# An antibody Fv against an Elizabethkingia DUF4377 protein

A loop methionine, preceded by two prolines, marked the site on this target, a DUF4377 domain-containing protein from Elizabethkingia. All structures and binding effects described here were computed, not observed.

Target sequence: MKKFFYLFLTGTFLFTLFISCNRSDNNDRTVEITANVWPTYIEYKNVFGDTVQGIKIKETGSNEWSTIAGISGFQYEEGYEYQIRLLKTYLVNPPMDGSNIDYKLIGVISKTKK

Starting Fv: VH: QVQLQESGPGLVKPSETLSLTCTVSGGSISDSTFSWGWIRQPPGKGLEWIGSIKYTGSTNYNPSLKSRVTISVDTSKNQFSLKMNSMTAADTAVYYCAREVVLSGSYFGGKIYYLVLYWGQGTLVTVSS VL: QSALTQPPSVSGAPGQRVAISCTGSSANFGGRYAVHWYQQLPRTAPKLLIYGNDKRKSGVPDRFSGSQSGTSASLVITGLQPEDEADYFCQSIDSGGTSLVFGTGTKVTVL

The predicted pose of the binder on its target:
Amino acid sequence: MKKFFYLFLTGTFLFTLFISCNRSDNNDRTVEITANVWPTYIEYKNVFGDTVQGIKIKETGSNEWSTIAGISGFQYEEGYEYQIRLLKTYLVNPPMDGSNIDYKLIGVISKTKK
Amino acid sequence: QVQLQESGPGLVKPSETLSLTCTVSGGSISDSTFSWGWIRQPPGKGLEWIGSIKYTGSTNYNPSLKSRVTISVDTSKNQFSLKMNSMTAADTAVYYCAREVVLSGSYFGGKIYYLVLYWGQGTLVTVSS
Amino acid sequence: QSALTQPPSVSGAPGQRVAISCTGSSANFGGRYAVHWYQQLPRTAPKLLIYGNDKRKSGVPDRFSGSQSGTSASLVITGLQPEDEADYFCQSIDSGGTSLVFGTGTKVTVL
């Protein structure tokens, strides 16, 4: 994983994603971003009508906070503000123009108690 | 609380066009989260998806039926509709309207979910001369 | 394309365990394309039972469980009750990645 990022940072930002995107039915597009994480859970109703907890993130370059269900690989603790690095994946051709964004944690930049 | 109700004729002559309407109550058809579908079930048999529509008019159809199916939406009436041309006895079935959802992302483990949340009660359509 | 394959029927006595298999032909079946299960009581519309391979819809008893391995999915009913007598359908996305596809259906009979 870390070797993968360093190779792309040194002149070719064609991550080996093209190699990993050679799966027969999955040509998802990915980008690396940073984001801030709000220190408290946000309650919301999901599509099944259940009240569940989500987290708020603000992507670098955005003026808006977004509530999401979670981030793969992220051990969120309430009471901390975070800055994190994320792999953001745009899933190819979800049916009916469905939501196509997936987040996976690359690393925690900072974790500040609030 | 969301309810779906099919309406339309229960009897259609061979070669004629079926026209069904689904009325949505307890929720808005204009919600971008959902899509709206038609599914049929011949008596004593399995389920066949016909097609779906988003409130924007964007459609997706079962390839085996696509040539004779049109799904449309009327947001002002909170309704969506099915037209199926060239009906035959093989099209006799219970027709269900449906509220569908597509989910993806990290909460869903990178999977794509495409599922039916709510079904109407169904309406029997018989094709007979 | 093709309907997902299910056994036509399974049966068990009250209190017993029954399992219903669902098999798809796509390499993505059960993995990238999640599998969902519906219960259809006699003369009623289907209702969502299990979604995302293994998640119970709110209000569904914990004696219902779903699982997935390879290109096969399973619905298990433990502690079988008379009210579980119904048709059960699996459902996923077809191999083309755009269409809903249902299983052939399984009748559960409680002896």

Numbering is sequential along each chain. Antibody residues are labelled heavy or light, and all others belong to the target. Each mutant was compared with the parent, the best design up to that point.

## The Met96 loop, Phe48 and neighbouring contacts

Heavy p.Ser52Glu + heavy p.Leu117Pro was predicted to weaken binding. In the parent, heavy Ser52 in CDR-H2 lay against target Met96, and heavy Leu117 in CDR-H3 against target Phe48. The mutant could not be placed reliably. A charge beside methionine or a proline constraining CDR-H3 may have been responsible.

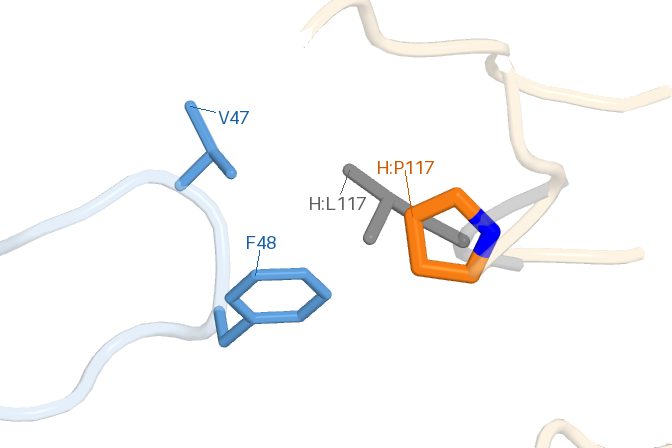
Heavy p.Leu117Pro overlaid on the parent pose, with the old side chain gray, the new one orange, and target Val47 and Phe48 blue. In every panel, a dashed line is a polar contact in that particular model; the text follows the consensus of the predictions, so the two can differ.

With heavy p.Tyr107Ser + light p.Ile93Leu, predicted binding was weaker. Heavy Tyr107 in CDR-H3 had rested on Ala69, while light Ile93 in CDR-L3 had no steady partner. Serine may have been too small to cover Ala69, but the mutant's position was uncertain.

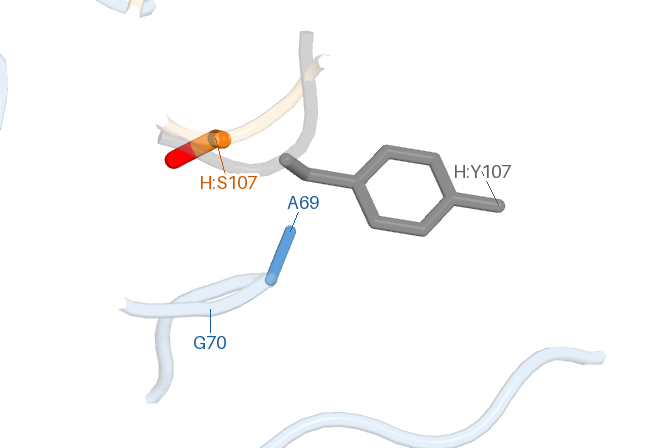
Heavy p.Tyr107Ser near target Ala69 and Gly70.

Heavy p.Thr33Trp + heavy p.Asn60Tyr made the Fv less likely to bind, by the model. Heavy Thr33 in CDR-H1 had grazed Val47, and heavy Asn60 in CDR-H2 had flanked Met96. No dependable complex emerged, perhaps because the aromatic rings needed more room.

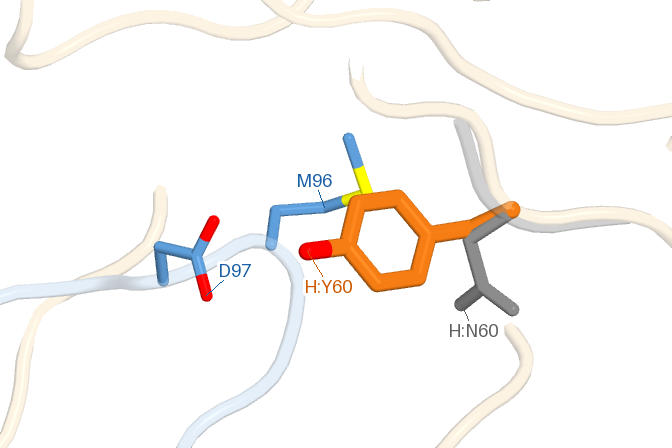
Heavy p.Asn60Tyr overlaid on the parent pose beside target Met96 and Asp97.

Heavy p.Lys54Arg + heavy p.Ser104Ala + heavy p.Leu117Phe was predicted to be harmful. Heavy Lys54 in CDR-H2 had contacted Met96, heavy Ser104 in CDR-H3 had brushed Leu91 and Asn100, and heavy Leu117 had met Phe48. Without a reliable pose, crowding at Phe48 and the lost serine hydroxyl remained only possible causes.

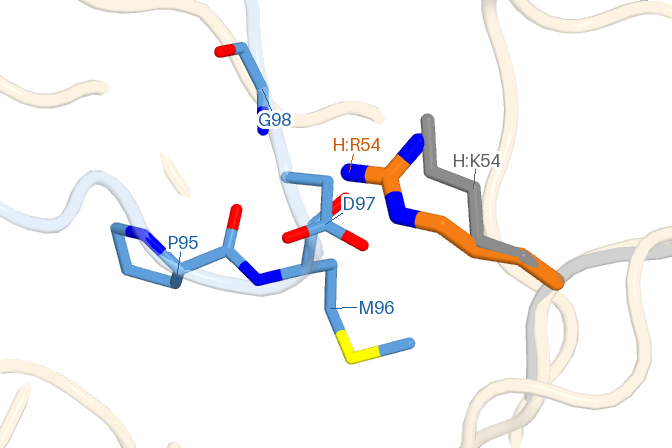
Heavy p.Lys54Arg overlaid on the parent pose beside target Pro95 through Gly98.

Predicted binding was weaker for heavy p.Gly105Arg + light p.Gly97Ser. Heavy Gly105 in CDR-H3 had skimmed Leu91, Ile101 and Asp102, and light Gly97 in CDR-L3 had just reached Pro95. The new contacts were unresolved, though replacing either glycine could have restricted a loop's shape.

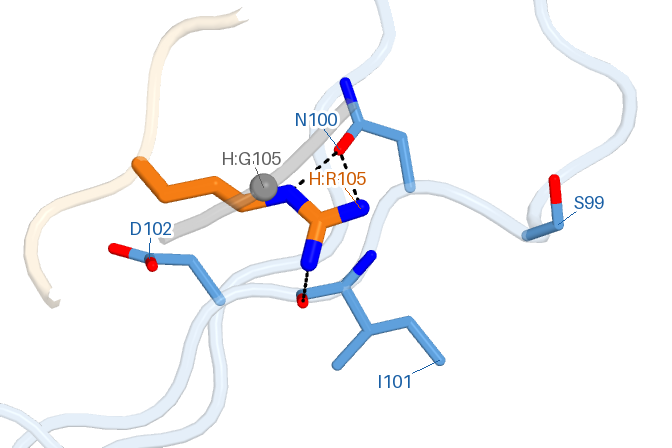
Heavy p.Gly105Arg near target Ser99 through Asp102.

Heavy p.Ser35Asn + heavy p.Lys54Arg + heavy p.Asn60Lys was predicted to strengthen binding and became the parent. All three original residues had touched Met96. Heavy Asn35 in CDR-H1 and heavy Lys60 kept that contact, while heavy Arg54 lay against Gly98. Elsewhere, heavy Leu103 reached Asn100, heavy Ser104 hydrogen-bonded to Asn93 and through its backbone to Asn100, and light Leu48 left Phe48. The longer side chains may have seated the target loop better, their carbon stems suiting methionine. The arginine had also appeared in a rejected mutant, so it could not be credited alone.

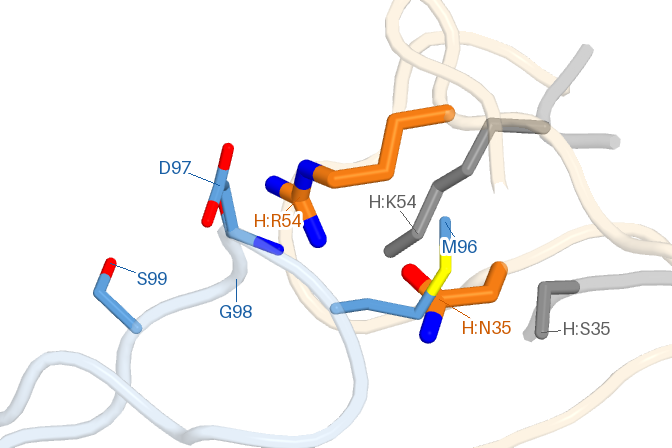
Heavy p.Lys54Arg + heavy p.Ser35Asn beside target Met96 through Ser99.

## CDR-H3 along Ala69 and Asp102

Heavy p.Tyr107Arg + light p.Lys57Glu gave much weaker predicted binding. Heavy Tyr107 had covered Ala69 and Gly70, with hydrogen bonds to the Ala69 backbone and from its own backbone to Asp102. Light Lys57 in CDR-L2 had bonded to the Phe48 backbone and formed a salt bridge with Asp50. No trustworthy pose remained. Glutamate plausibly repelled Asp50, although the lost ring may also have mattered.

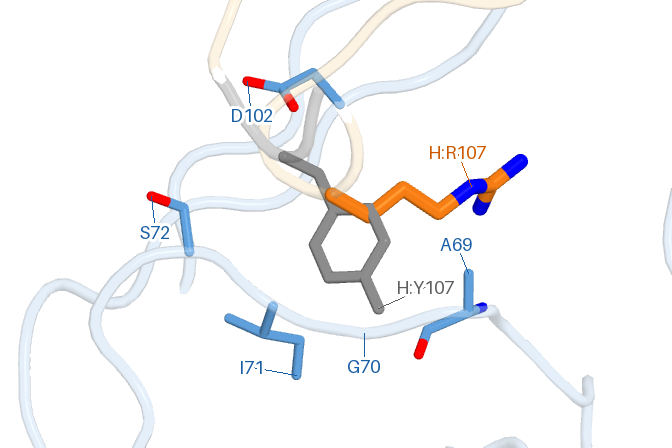
Heavy p.Tyr107Arg overlaid on the parent pose near target Ala69 through Ser72 and Asp102.

By the model, heavy p.Ser106Arg + heavy p.Phe108Asp was far less likely to bind. Heavy Ser106 had hydrogen-bonded to Asp102 through both backbone and side chain, and heavy Phe108 had grazed Asn100. The mutant's placement was unclear. Arginine may have been too long to replace the serine despite its favorable charge, and aspartate added negative charge near an acidic residue.

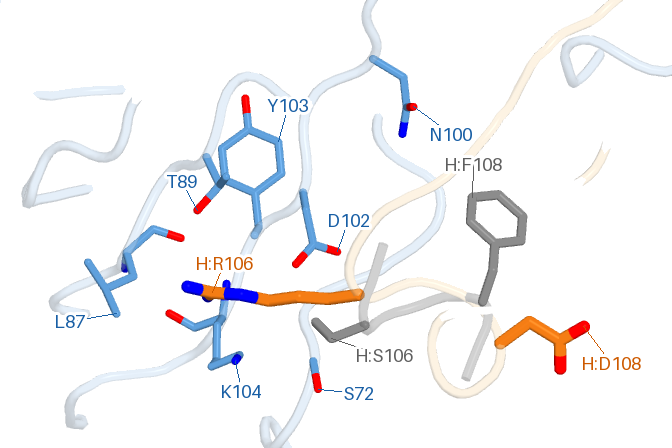
Heavy p.Ser106Arg + heavy p.Phe108Asp overlaid on the parent pose near target Ser72, Asn100 and Asp102.

Heavy p.Gly105Lys + heavy p.Tyr114His was predicted to weaken binding. Where glycine had only brushed Leu91 and Asp102, lysine hydrogen-bonded to Ser99 and the Ile101 backbone. Histidine, however, lost the tyrosine's contact with Pro95. The Fv shifted, picking up other contacts with Phe48 and Pro95 but separating heavy Phe34 from Val47, heavy Ser52 from Met96 and heavy Arg54 from Gly98. The new bonds apparently did not repay the lost packing.

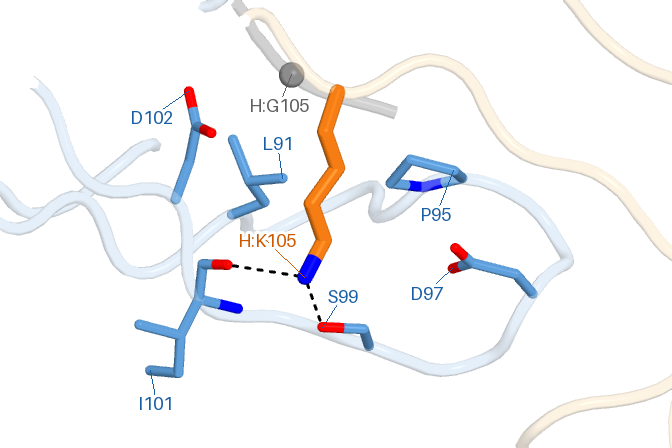
Heavy p.Gly105Lys near target Leu91, Ser99, Ile101 and Asp102.

Heavy p.Tyr107Ile + heavy p.Phe108Tyr was predicted to be helpful and was carried forward. Isoleucine only skimmed Ala69 and Asp102, giving up the tyrosine's hydrogen bonds, and heavy Tyr108 lost the faint Asn100 contact. These local changes did not explain the gain. It may have arisen elsewhere: heavy Ser104 added a hydrogen bond to Asn100, heavy Leu117 reached Val47, and light Leu48 returned to Phe48. Meanwhile, heavy Leu103 left Asn100, and Phe48 lost its contact with heavy Tyr113 and its bond with light Lys57.

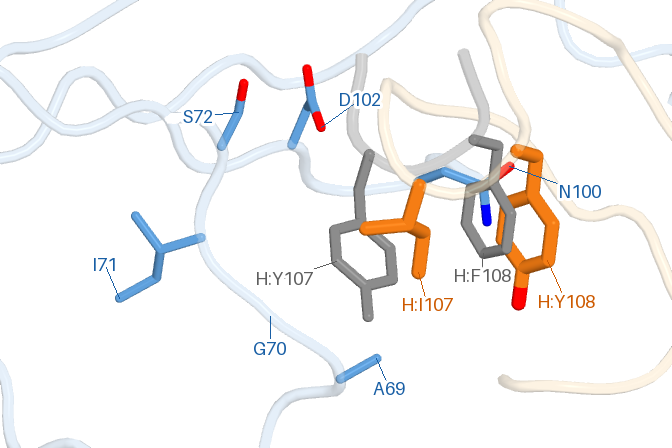
Heavy p.Tyr107Ile + heavy p.Phe108Tyr near target Ala69, Asn100 and Asp102.

## The Asn93–Asn100 loop and the Val47–Phe48 patch

Predicted binding was far weaker with heavy p.Val102Tyr + light p.Ile93Val. Heavy Val102 in CDR-H3 had sat against Pro95, which light Ile93 touched lightly. The mutant had no convincing pose, possibly because tyrosine overfilled the valine's space.

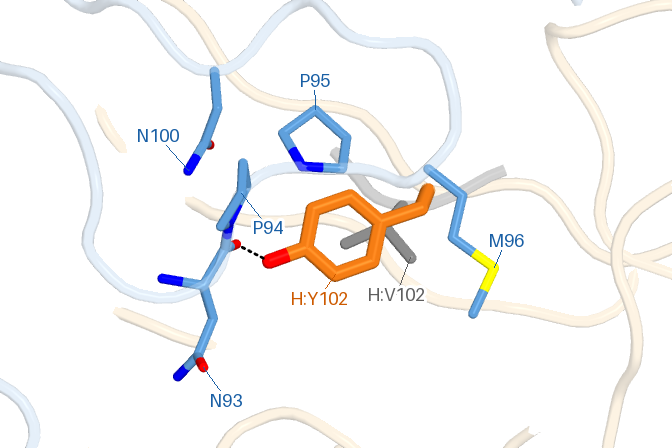
Heavy p.Val102Tyr near target Asn93 through Met96 and Asn100.

Heavy p.Val102Tyr + light p.Ser95Val was predicted to be very harmful. Light Ser95 in CDR-L3 had no steady target contact, and this mutant could not be positioned with confidence either. Suspicion therefore fell on the shared tyrosine beside Pro95.

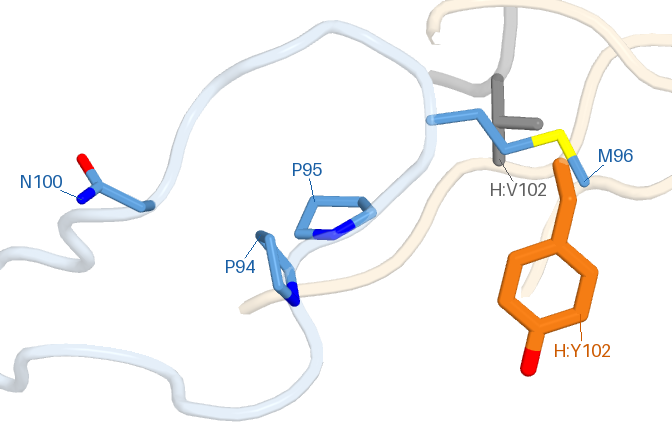
Heavy p.Val102Tyr near target Pro94, Pro95, Met96 and Asn100.

Heavy p.Ser58Gln + light p.Tyr51Phe gave stronger predicted binding and became the parent. In CDR-H2, glutamine traded the serine's hydrogen bond to Asp97 for packing against Met96. Light Phe51, in the framework, kept a ring against Phe48. Heavy Asn35 and heavy Arg54 gained hydrogen bonds to the Asp97 backbone, and the arginine another to Ser99. Heavy Ser52 left Met96, and heavy Ser104 lost a bond to Asn100. Glutamine's reach may have helped settle the loop, but neither mutation was tested alone.

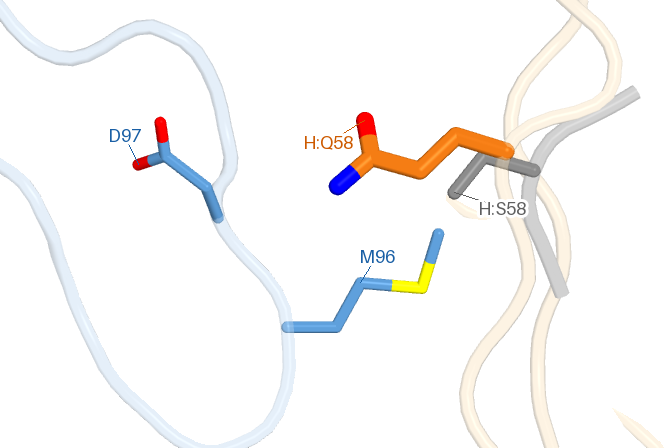
Heavy p.Ser58Gln beside target Met96 and Asp97.

On this parent, heavy p.Val102Tyr + light p.Ser95Val was predicted to weaken binding greatly. Heavy Val102 had nestled among Asn93, Gly98 and Asn100. Tyrosine kept the backbone bond to Asn100 but lay against Asn93 and Pro94, while light Val95 found no steady partner. As the pose shifted, heavy Gln58 gained Asp97 and light Thr98 gained Pro95, but heavy Asn35 lost its Asp97 bond and heavy Arg54 lost Gly98 and Ser99. The larger ring probably disturbed the fit around the loop.

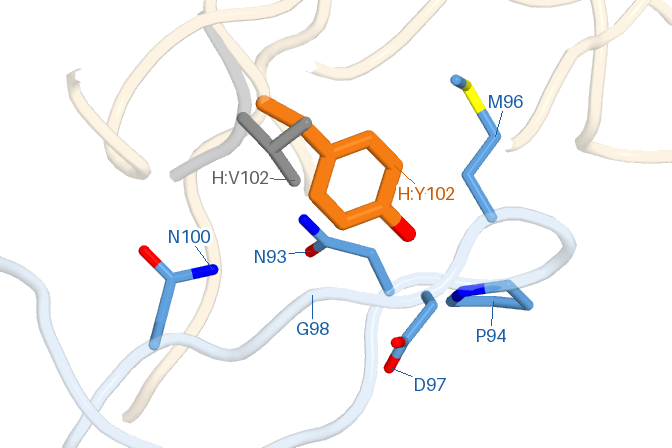
Heavy p.Val102Tyr near target Asn93, Pro94, Gly98 and Asn100.

Heavy p.Phe34Gly + heavy p.Ser104Tyr left the Fv much less likely to bind, by the model. Heavy Phe34 in CDR-H1 had covered Val47, and heavy Ser104 had hydrogen-bonded to Asn93. No reliable arrangement was found. Removing a hydrophobic ring or enlarging a small polar contact could each have contributed.

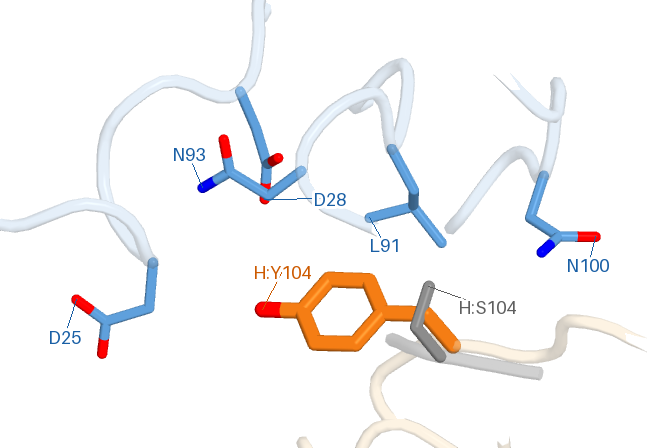
Heavy p.Ser104Tyr near target Leu91, Asn93 and Asn100.

## The whole interface

The best design carried heavy p.Ser35Asn + p.Lys54Arg + p.Ser58Gln + p.Asn60Lys + p.Tyr107Ile + p.Phe108Tyr, together with light p.Tyr51Phe. Its predicted binding was far stronger than the starting Fv's, and its interface was modelled with moderate confidence.

Final Fv: VH: QVQLQESGPGLVKPSETLSLTCTVSGGSISDSTFNWGWIRQPPGKGLEWIGSIRYTGQTKYNPSLKSRVTISVDTSKNQFSLKMNSMTAADTAVYYCAREVVLSGSIYGGKIYYLVLYWGQGTLVTVSS VL: QSALTQPPSVSGAPGQRVAISCTGSSANFGGRYAVHWYQQLPRTAPKLLIFGNDKRKSGVPDRFSGSQSGTSASLVITGLQPEDEADYFCQSIDSGGTSLVFGTGTKVTVL

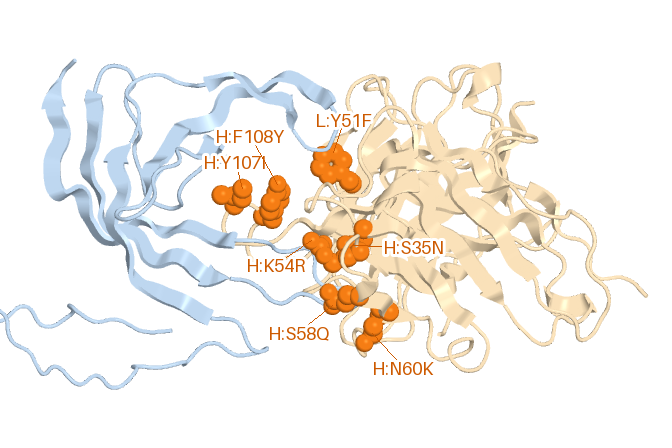
The final complex, with the target pale blue, the Fv pale orange and side chains changed from the start shown as orange spheres.

The predictions favored polar side chains able to pack around target Met96: heavy Asn35, Arg54, Gln58 and Lys60, with the first two also bonding to the target loop's backbone. Target Val47 and Phe48 suited hydrophobic cover from heavy Phe34, Val101, Leu103, Leu115 and Leu117 and from light Leu48 and Phe51. In CDR-H3, the preferred set included compact heavy Val102 against the loop, aromatic heavy Tyr114 on target Pro95, and small hydrogen-bonding heavy Ser104 and Ser106 facing target Asn93 and Asp102.

The predictions disfavored mutants with bulky residues at heavy positions 102 and 104 to 106, with heavy Phe34 or Leu117 replaced, or with an acid facing target Asp50. Because every mutant combined mutations, these preferences for individual positions remained inferences.